Engineer: The target is the UPF0111 protein MTH_1689 from Methanothermobacter thermautotrophicus. Its site is a mostly helical surface mixing hydrophobic and charged side chains.

Target sequence: MKFFLKESKVEKHGRQHLEKVMECYLKFEELMEAFYRGDCRLVSELTKEIAIKEHEADEIRRKMELEFYEGAFLPFDREDRIMLVESIDKVADVIESAAFTVSLGKVAFPAEFRDDFRAMMKVTGKTIRALHECVESLETDLGEAMRKVHEIERFEDEADIIERKIITGLYSAYRQDRIGVVKFLDMKEITRKVANISDRAEDASDRALIIIAKRRG

Starting minibinder, 92 residues: GIWPVLEIVEKLITALSKVWLAITKEKDLAKLEVLKGAAKAIKKALMDTANDNAGLFTPKDYKDLKAMITARFQSAMDQYKAQVAKVKAENS

Computed backbone of the complex, before any changes:
Amino acid sequence: MKFFLKESKVEKHGRQHLEKVMECYLKFEELMEAFYRGDCRLVSELTKEIAIKEHEADEIRRKMELEFYEGAFLPFDREDRIMLVESIDKVADVIESAAFTVSLGKVAFPAEFRDDFRAMMKVTGKTIRALHECVESLETDLGEAMRKVHEIERFEDEADIIERKIITGLYSAYRQDRIGVVKFLDMKEITRKVANISDRAEDASDRALIIIAKRRG
Amino acid sequence: GIWPVLEIVEKLITALSKVWLAITKEKDLAKLEVLKGAAKAIKKALMDTANDNAGLFTPKDYKDLKAMITARFQSAMDQYKAQVAKVKAENS
């Protein structure tokens, strides 16, 4: 009884943690749309909301780590589960970092990059949703979890292609005096921060892949 | 040329952003003083880089770059003050 209660508790906290990370991302989608239209007040408000959600996710992660060390869990993959939770938590960290970077900038969004940024955000959203499904499938269907690992890899590759296109365009815009140096620097930093979201999700999928391999073999 | 200079500025701006974010989460007052010092050192490096290479920028870009560095640094100092106050309130 007590063994099942502790597994149920950490499994519940794992779902709550993942949901909180998803909430950070959904608020970041709203933040980026506000950024495209120059709504600086809403960007600032959403940045504060994301910081709160990131803090809540970090609190849940700390609870889970204590639960892993209490010694009542499945004995054979504790370290792998901790590393997975830590890698998922870093997704929330980089979302918060991206939001802060946007909120600190005093650059008006350069409209010529809007469609590419929306494309990058769309692929990032697919990556995060695939990570959510991957982690949920680890408990019930390792084949589905593996398919989601491969989906995350493909979406991250696509995000990288879009990132390079935006960066190339920023260099061109600066060389042609269509944007100033501050806009160039700020937009380049923002582009890289958004791309980091998919990168961290892929890192988390690599941790999931280790768990899948150990459970199958 | 200008591209190596911009690369240095980008790395220093990234470092300042990391220090700034670390300040928001730090709960040790002594470590907060270290982070404050790091922010000051990064601001100085950014400003020196801009001033030493002023001729590579248009007058407008040079002015805007220095204003951006100052604004980013001030944001970090505002966050430092807020975090120190928060930590002190939590410890009382």
């Amino acid at each position: 009884m007590k063994f099942f209660l502790k597994e149920s508790k950490v499994e519940k906290h794992g779902r709550q943690h993942l949901e909180k990370v998803m909430e950070c991302y959904l608020k970041f989608e709203e933040l980026m749309e506000a950024f495209y239209r120059g709504d600086c007040r809403l960007v600032s408000e959403l940045t504060k909301e994301i910081a709160i959600k990131e803090h809540e996710a970090d609190e849940i992660r700390r609870k889970m780590e204590l639960e892993f060390y209490e010694g009542a869990f499945l004995p054979f993959d504790r370290e792998d589960r901790i590393m997975l939770v830590e890698s998922i938590d870093k997704v929330a960290d980089v979302i918060e970092s991206a939001a802060f970077t946007v909120s600190l900038g005093k650059v008006a969004f350069p409209a010529e990059f809007r469609d590419d940024f929306r494309a990058m955000m769309k692929v990032t959203g697919k990556t995060i949703r695939a990570l959510h499904e991957c982690v949920e499938s680890l408990e019930t269907d390792l084949g589905e979890a593996m398919r989601k690992v491969h989906e995350i890899e493909r979406f991250e590759d696509e995000a990288d292609i879009i990132e390079r296109k935006i960066i190339t365009g920023l260099y061109s815009a600066y060389r042609q005096d269509r944007i100033g140096v501050v806009k160039f620097l700020d937009m380049k930093e923002i582009t890289r921060k958004v791309a980091n979201i998919s990168d961290r999700a892929e890192d988390a999928s690599d941790r999931a892949l280790i768990i899948i391999a150990k459970r199958r073999g | 040329g200008i591209w190596p200079v911009l690369e240095i500025v980008e790395k220093l701006i990234t470092a300042l952003s990391k220090v700034w974010l670390a300040i928001t989460k730090e709960k040790d007052l002594a470590k907060l003083e270290v982070l404050k010092g790091a922010a000051k050192a990064i601001k100085k490096a950014l400003m020196d880089t801009a001033n030493d290479n002023a001729g590579l920028f248009t007058p407008k870009d040079y002015k805007d770059l220095k204003a951006m560095i100052t604004a980013r640094f001030q944001s970090a100092m505002d966050q430092y003050k807020a975090q120190v106050a928060k930590v002190k309130a939590e410890n009382s």

Analyst: All structures and binding effects here are predictions, not measurements. The baseline is the best design so far.

Engineer: Round one is I2L, W3E, W20Y and R72L. Binder Ile2 and Trp3 share target Tyr174, Trp3 also covers Tyr171, Arg175 and Phe184, Trp20 meets Phe100, and Arg72 pairs with Asp186 and Glu189. Would that be an upgrade?

Analyst: No, predicted binding is more of a wash. Binder Glu3 pairs with target Arg175, Tyr20 adds Leu104, and Leu2 keeps Tyr174, but Leu72 loses both salt bridges. Gains and losses may cancel.

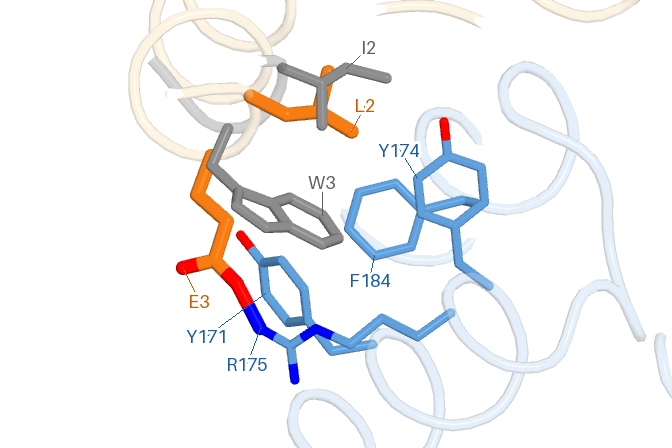
W3E and I2L by target Tyr171, Tyr174 and Arg175, with old side chains gray, new ones orange and target residues blue. These views use one predicted model apiece and draw its polar contacts as dashes; the discussion ignores those that don't recur across predictions.

Engineer: Binder Glu10 touches target Leu185 and pairs with Lys188, while Asp64 grazes Val182. Would E10Y with D64L beat the baseline?

Analyst: Probably not; they are predicted to be even. Binder Tyr10 lies against target Lys188 and Glu189, and binder Glu7 takes over the salt bridge, perhaps compensating. Leu64 stays peripheral.

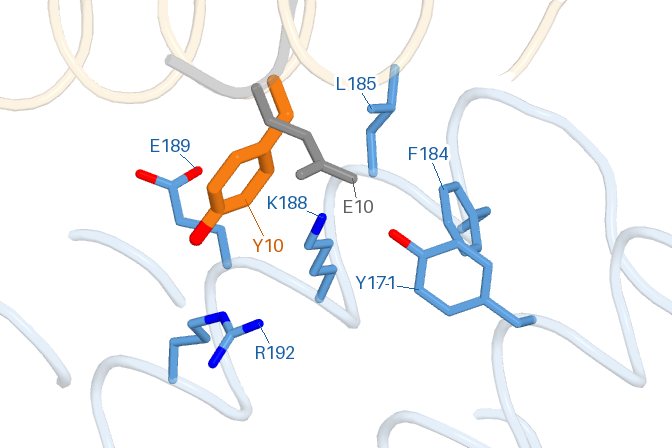
E10Y with target Leu185, Lys188 and Glu189.

Engineer: Characterise K25V, L65F, R72W and S75Q. Binder Lys25 pairs with target Glu54, Asp93 and Glu96, and Arg72 with Asp186 and Glu189; Leu65 and Ser75 make little contact.

Analyst: Unfavourable: predicted binding suffers greatly. Binder Phe65 reaches target Leu185, and Trp72 and Gln75 meet Leu104, but Val25 holds nothing steadily. Removing two positive charges facing acidic patches plausibly outweighs the added packing.

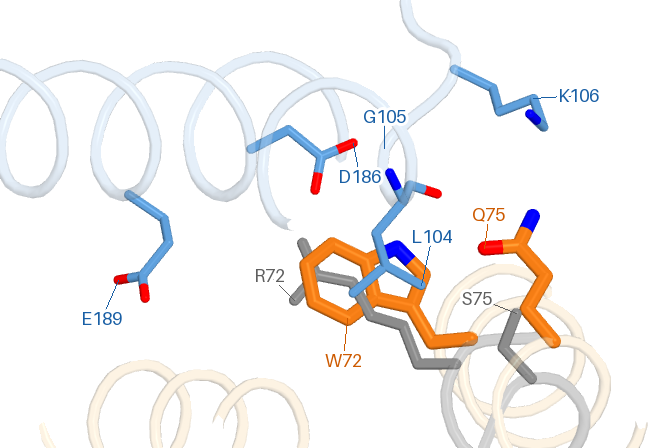
R72W and S75Q with target Leu104, Asp186 and Glu189.

Engineer: Would I regret ordering V9M, K25H and D61I? Binder Val9 touches target Leu185, Lys25 has its three acidic partners, and Asp61 hydrogen-bonds to the target's Val181 backbone.

Analyst: Probably; computed binding gets far worse. Binder Met9 disengages, His25 trades salt bridges for hydrogen bonds to target Glu54 and Asp93, and Ile61 touches Val181 without the backbone bond. Any of these losses could contribute.

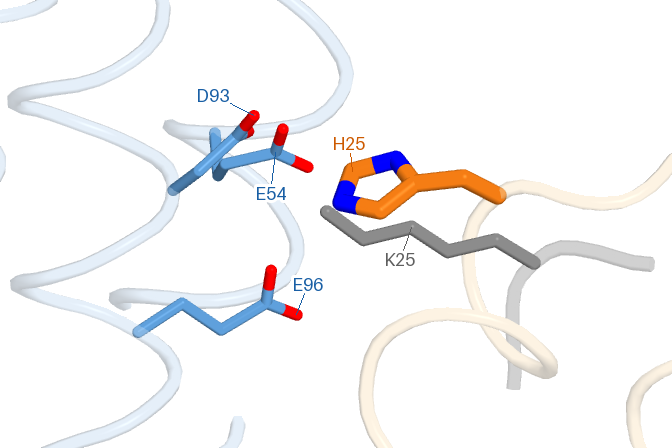
K25H with target Glu54, Asp93 and Glu96.

Engineer: Suppose someone swaps in L6W, D64V and A71E. Binder Leu6 rests on target Tyr174 and Phe184, Asp64 grazes Val182, and Ala71 has no steady partner. An upgrade?

Analyst: No, a large predicted downgrade. Binder Trp6 adds target Val181 and Leu185, and Val64 also meets Val181, but binder Phe57 loses its Val181 contact and Asp61 its backbone bond. The bulky indole may crowd this corner, though no mutation is isolated.

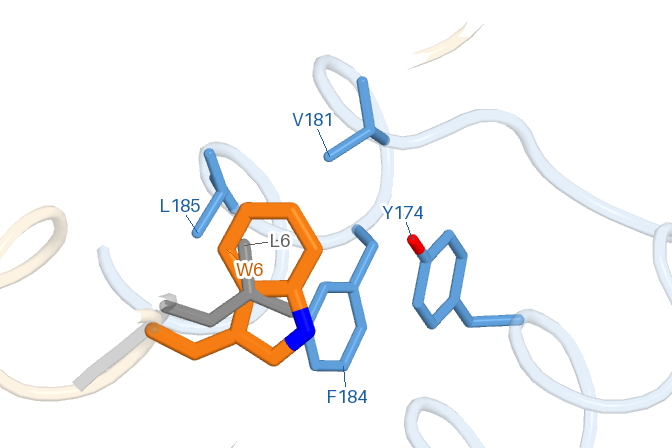
L6W with target Tyr174, Val181, Phe184 and Leu185.

Engineer: Binder Trp3 covers three target aromatics and Arg175, while Ser17, further along helix 1, hydrogen-bonds to target Glu189. Would W3D with S17T beat the baseline?

Analyst: Most likely, yes: predicted binding improves, and both carry forward. Binder Asp3 keeps target Tyr171 and pairs with Arg175. Thr17 retains the hydrogen bond and, with an extra methyl, reaches target Phe100 and Leu104. Either charge pairing or packing could be responsible.

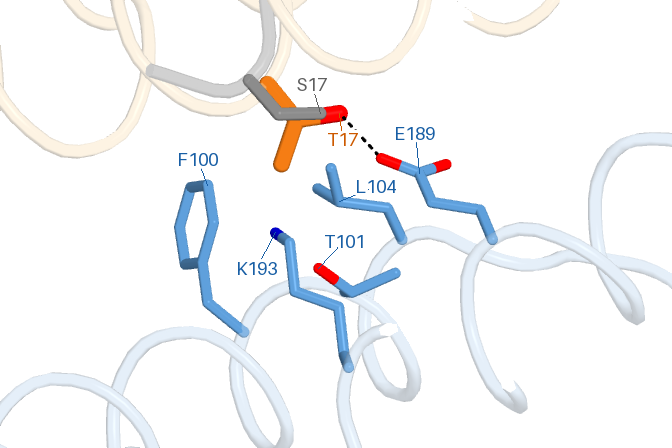
S17T with target Phe100, Leu104 and Glu189.

Engineer: Characterise E7D, T14S and L21F. Binder Glu7 and Thr14 only skim the target, while Leu21 sits against target Ser97 and Phe100.

Analyst: Neutral: modelled binding is about the same. Binder Asp7 bonds to target Tyr171 and Lys188, Phe21 adds Glu96, and Ser14 stays marginal. The contacts don't explain the lack of gain.

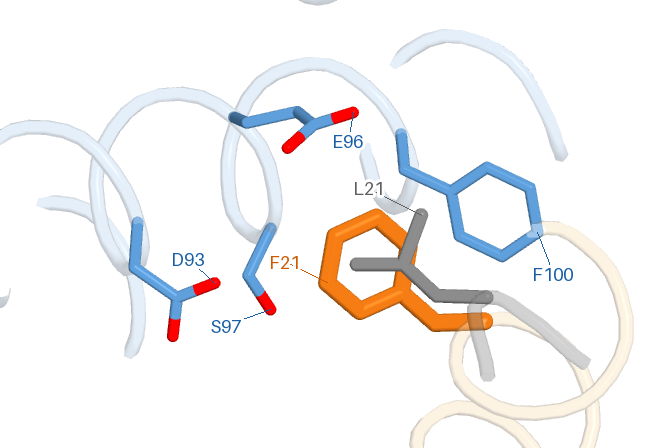
L21F with target Glu96, Ser97 and Phe100.

Engineer: Would I regret E10F, T17S and W20N? Binder Glu10 now pairs with target Lys188 and Arg192; Thr17 and Trp20 both touch target Phe100 and Leu104.

Analyst: No, predicted binding improves, making this the baseline. Binder Phe10 spreads across target Leu185, Lys188, Glu189 and Arg192, while Ser17 and Asn20 give up some packing. Long charged side chains have hydrocarbon stems, which may suit a ring, but Phe10 cannot take sole credit.

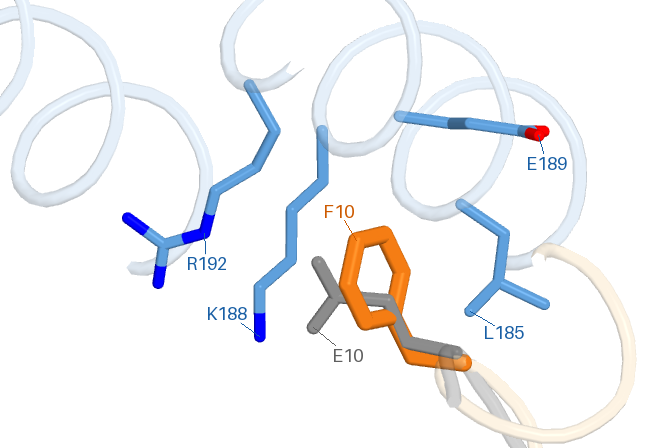
E10F with target Leu185, Lys188, Glu189 and Arg192.

Engineer: Take F10Y, I13L and S17T. Binder Phe10 has those four partners, Ile13 brushes target Glu189, and Ser17 hydrogen-bonds to it. Is that an upgrade?

Analyst: No, the prediction is a wash. Binder Tyr10 loses target Leu185 as Leu13 picks it up, and Thr17 regains Phe100 and Leu104. Packing seems redistributed more than improved.

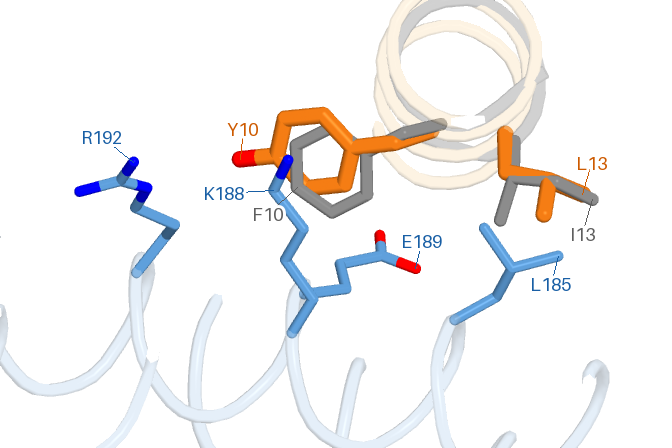
F10Y and I13L with target Leu185, Lys188 and Arg192.

Engineer: Binder Asn20, Leu21 and Thr24 all touch target Phe100, with Leu21 also on Glu96 and Ser97. Would N20W, L21D and T24W beat the baseline?

Analyst: Probably not; expect a tie. Both binder tryptophans meet target Phe100, while Asp21 hydrogen-bonds to target Ser97 and pairs with Lys193. The cost of stripping water from a carboxylate may offset those bonds.

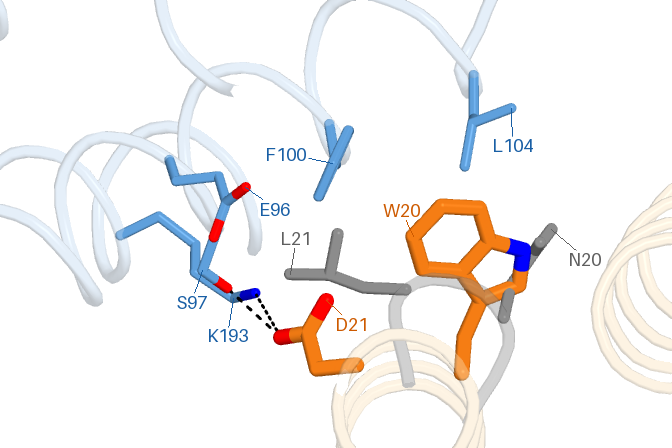
L21D and N20W with target Ser97, Phe100, Leu104 and Lys193.

Engineer: Characterise S17T with N20Q. Binder Ser17 bonds to target Glu189, and Asn20 touches Phe100.

Analyst: Neutral: predicted binding holds level. Both new side chains reach target Leu104, and Thr17 keeps the hydrogen bond, suggesting that extra packing here is worth little.

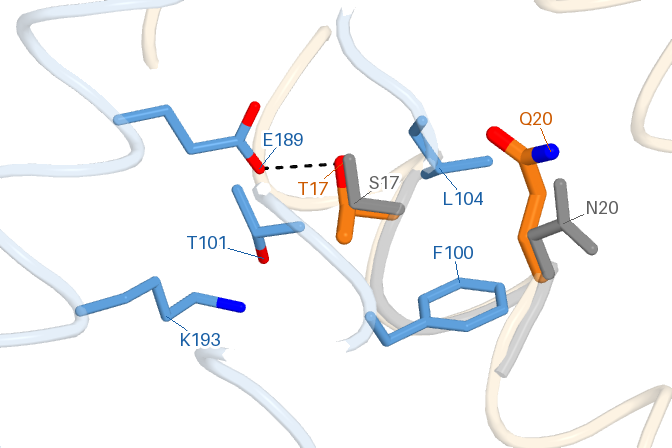
S17T and N20Q with target Phe100, Leu104 and Glu189.

Engineer: Would I regret D3Y, V9L, K18D and M68H? Binder Asp3 pairs with target Arg175, Val9 touches Leu185, Lys18 has no steady partner, and Met68, on helix 3, meets target Val182 and Leu185.

Analyst: No, computed binding improves slightly, and all four join the baseline. Binder Tyr3 rests on target Tyr171, Leu9 keeps Leu185, Asp18 pairs with Lys193, and His68 keeps Val182 while hydrogen-bonding to Asp186. The two new polar links may just outweigh the lost Arg175 pairing.

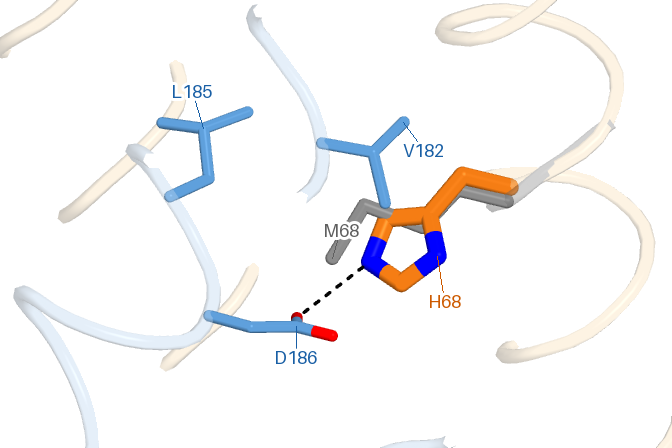
M68H with target Val182, Leu185 and Asp186.

Engineer: Consider I2M, L21F and D61V. Binder Ile2 touches target Tyr174, Leu21 meets Ser97 and Phe100, and Asp61 hydrogen-bonds to Tyr174 and the Val181 backbone. An upgrade?

Analyst: No, a wash in the predictions. Binder Met2 keeps target Tyr174, Phe21 adds Glu96, and Val61 touches Val181 but forfeits both hydrogen bonds. Those bonds appear dispensable here, perhaps offset by binder Leu65 settling against target Val181.

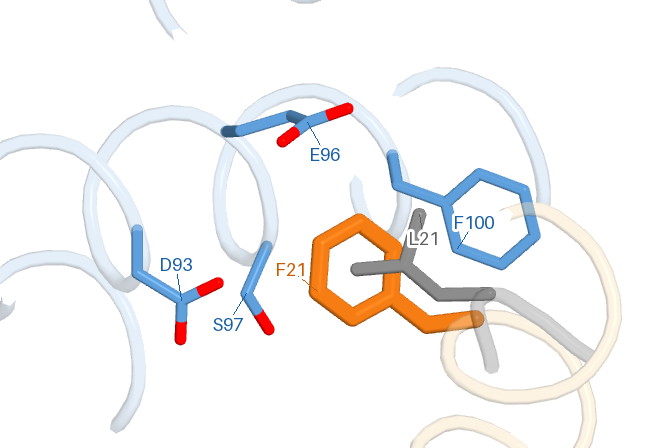
L21F with target Asp93, Glu96, Ser97 and Phe100.

Engineer: Would L6F, F10D, T14R and T24V beat the baseline? Binder Leu6 touches target Tyr174 and Phe184, Phe10 covers Lys188, Glu189 and Arg192, Thr14 is marginal, and Thr24 meets Phe100.

Analyst: Probably not; modelled binding is even. Binder Phe6 adds target Val181 and Leu185, Asp10 pairs with Lys188 and Arg192, Arg14 leans on Lys193, and Val24 keeps Phe100. These gains may compensate for losing the ring at position 10.

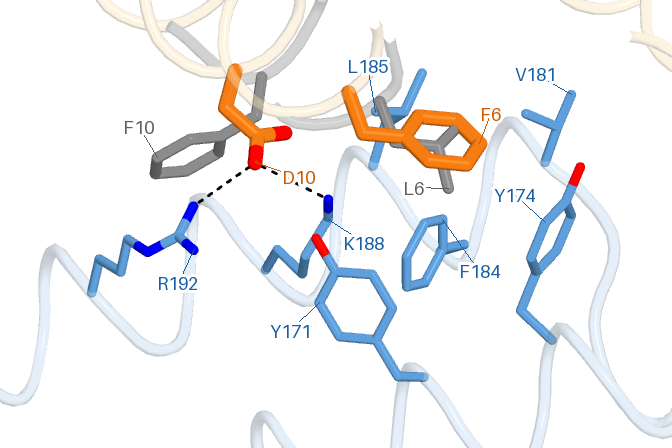
L6F and F10D with target Tyr174, Phe184, Lys188 and Arg192.

Engineer: Characterise Y3D, V19A, Y62F and Q79N. Binder Tyr3 rests on target Tyr171, Gln79 grazes Phe100, and Val19 and Tyr62 lack steady target partners.

Analyst: Neutral: expected binding hardly moves. Binder Asp3 nearly lets go of target Tyr171, but binder Ile2 moves onto it, possibly filling in. The other mutations add no contact.

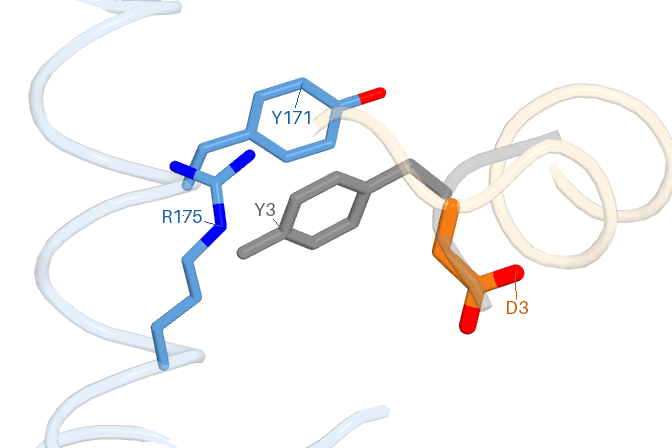
Y3D with target Tyr171 and Arg175.

Engineer: Would I regret I2V, L6I, K25Q and H68W? Binder Ile2 and Leu6 share target Tyr174, Lys25 pairs with Glu54 and Glu96, and His68 engages Val182 and Asp186.

Analyst: Not really; predicted binding is essentially unchanged. Binder Val2 loosens, Ile6 adds target Val181, and Trp68 adds Leu185 while still bonding to Asp186. Gln25 keeps only a hydrogen bond to target Glu96, so added packing may cover for the missing charge.

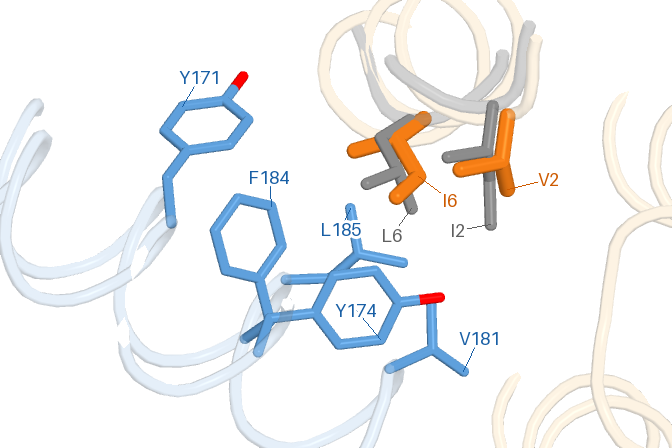
L6I and I2V with target Tyr174, Val181 and Phe184.

Engineer: Which design is best overall?

Analyst: The round twelve design, with a confidently modelled interface and far better predicted binding than the start. Its net mutations are W3Y, V9L, E10F, K18D, W20N and M68H.

Final sequence: GIYPVLEILFKLITALSDVNLAITKEKDLAKLEVLKGAAKAIKKALMDTANDNAGLFTPKDYKDLKAHITARFQSAMDQYKAQVAKVKAENS

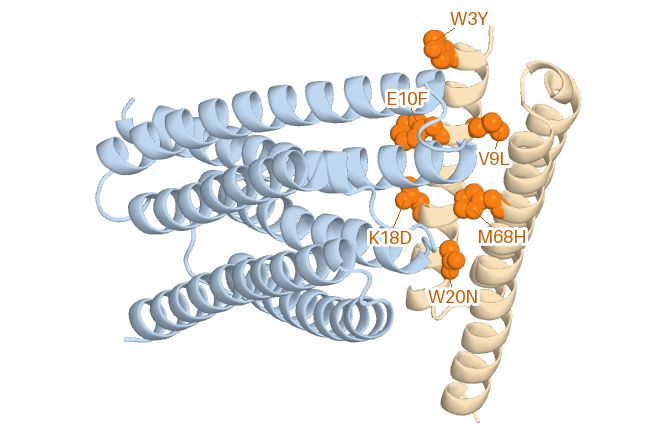
The final complex, target pale blue and binder pale orange, with side chains that differ from the start as orange spheres.

Engineer: What does this target want from a binder?

Analyst: The mutations come in groups, so each preference is an inference. On binder helix 1, the predictions favor moderate hydrophobics at 6 and 9 against target Tyr174, Phe184 and Leu185, and phenylalanine at 10 across Lys188, Glu189 and Arg192. They also favor a small hydroxyl at 17 for target Glu189, possibly an acid at 18 for Lys193, and lysine at 25 for Glu54 and Glu96. Binder positions 3, 20 and 21 accept varied chemistry.

On helix 3, the favored design sets binder Asp61 by the target's Val181 backbone, a hydrogen-bonding ring at 68 by Asp186, and Arg72 by Asp186 and Glu189. The charges at 25, 61 and 72 can each go in some combination, but losing Lys25 together with either of the others accompanies a large predicted drop. Avoid those double losses, and the combination of Trp6, Val64 and Glu71. Extra contacts alone often leave predicted binding where it is.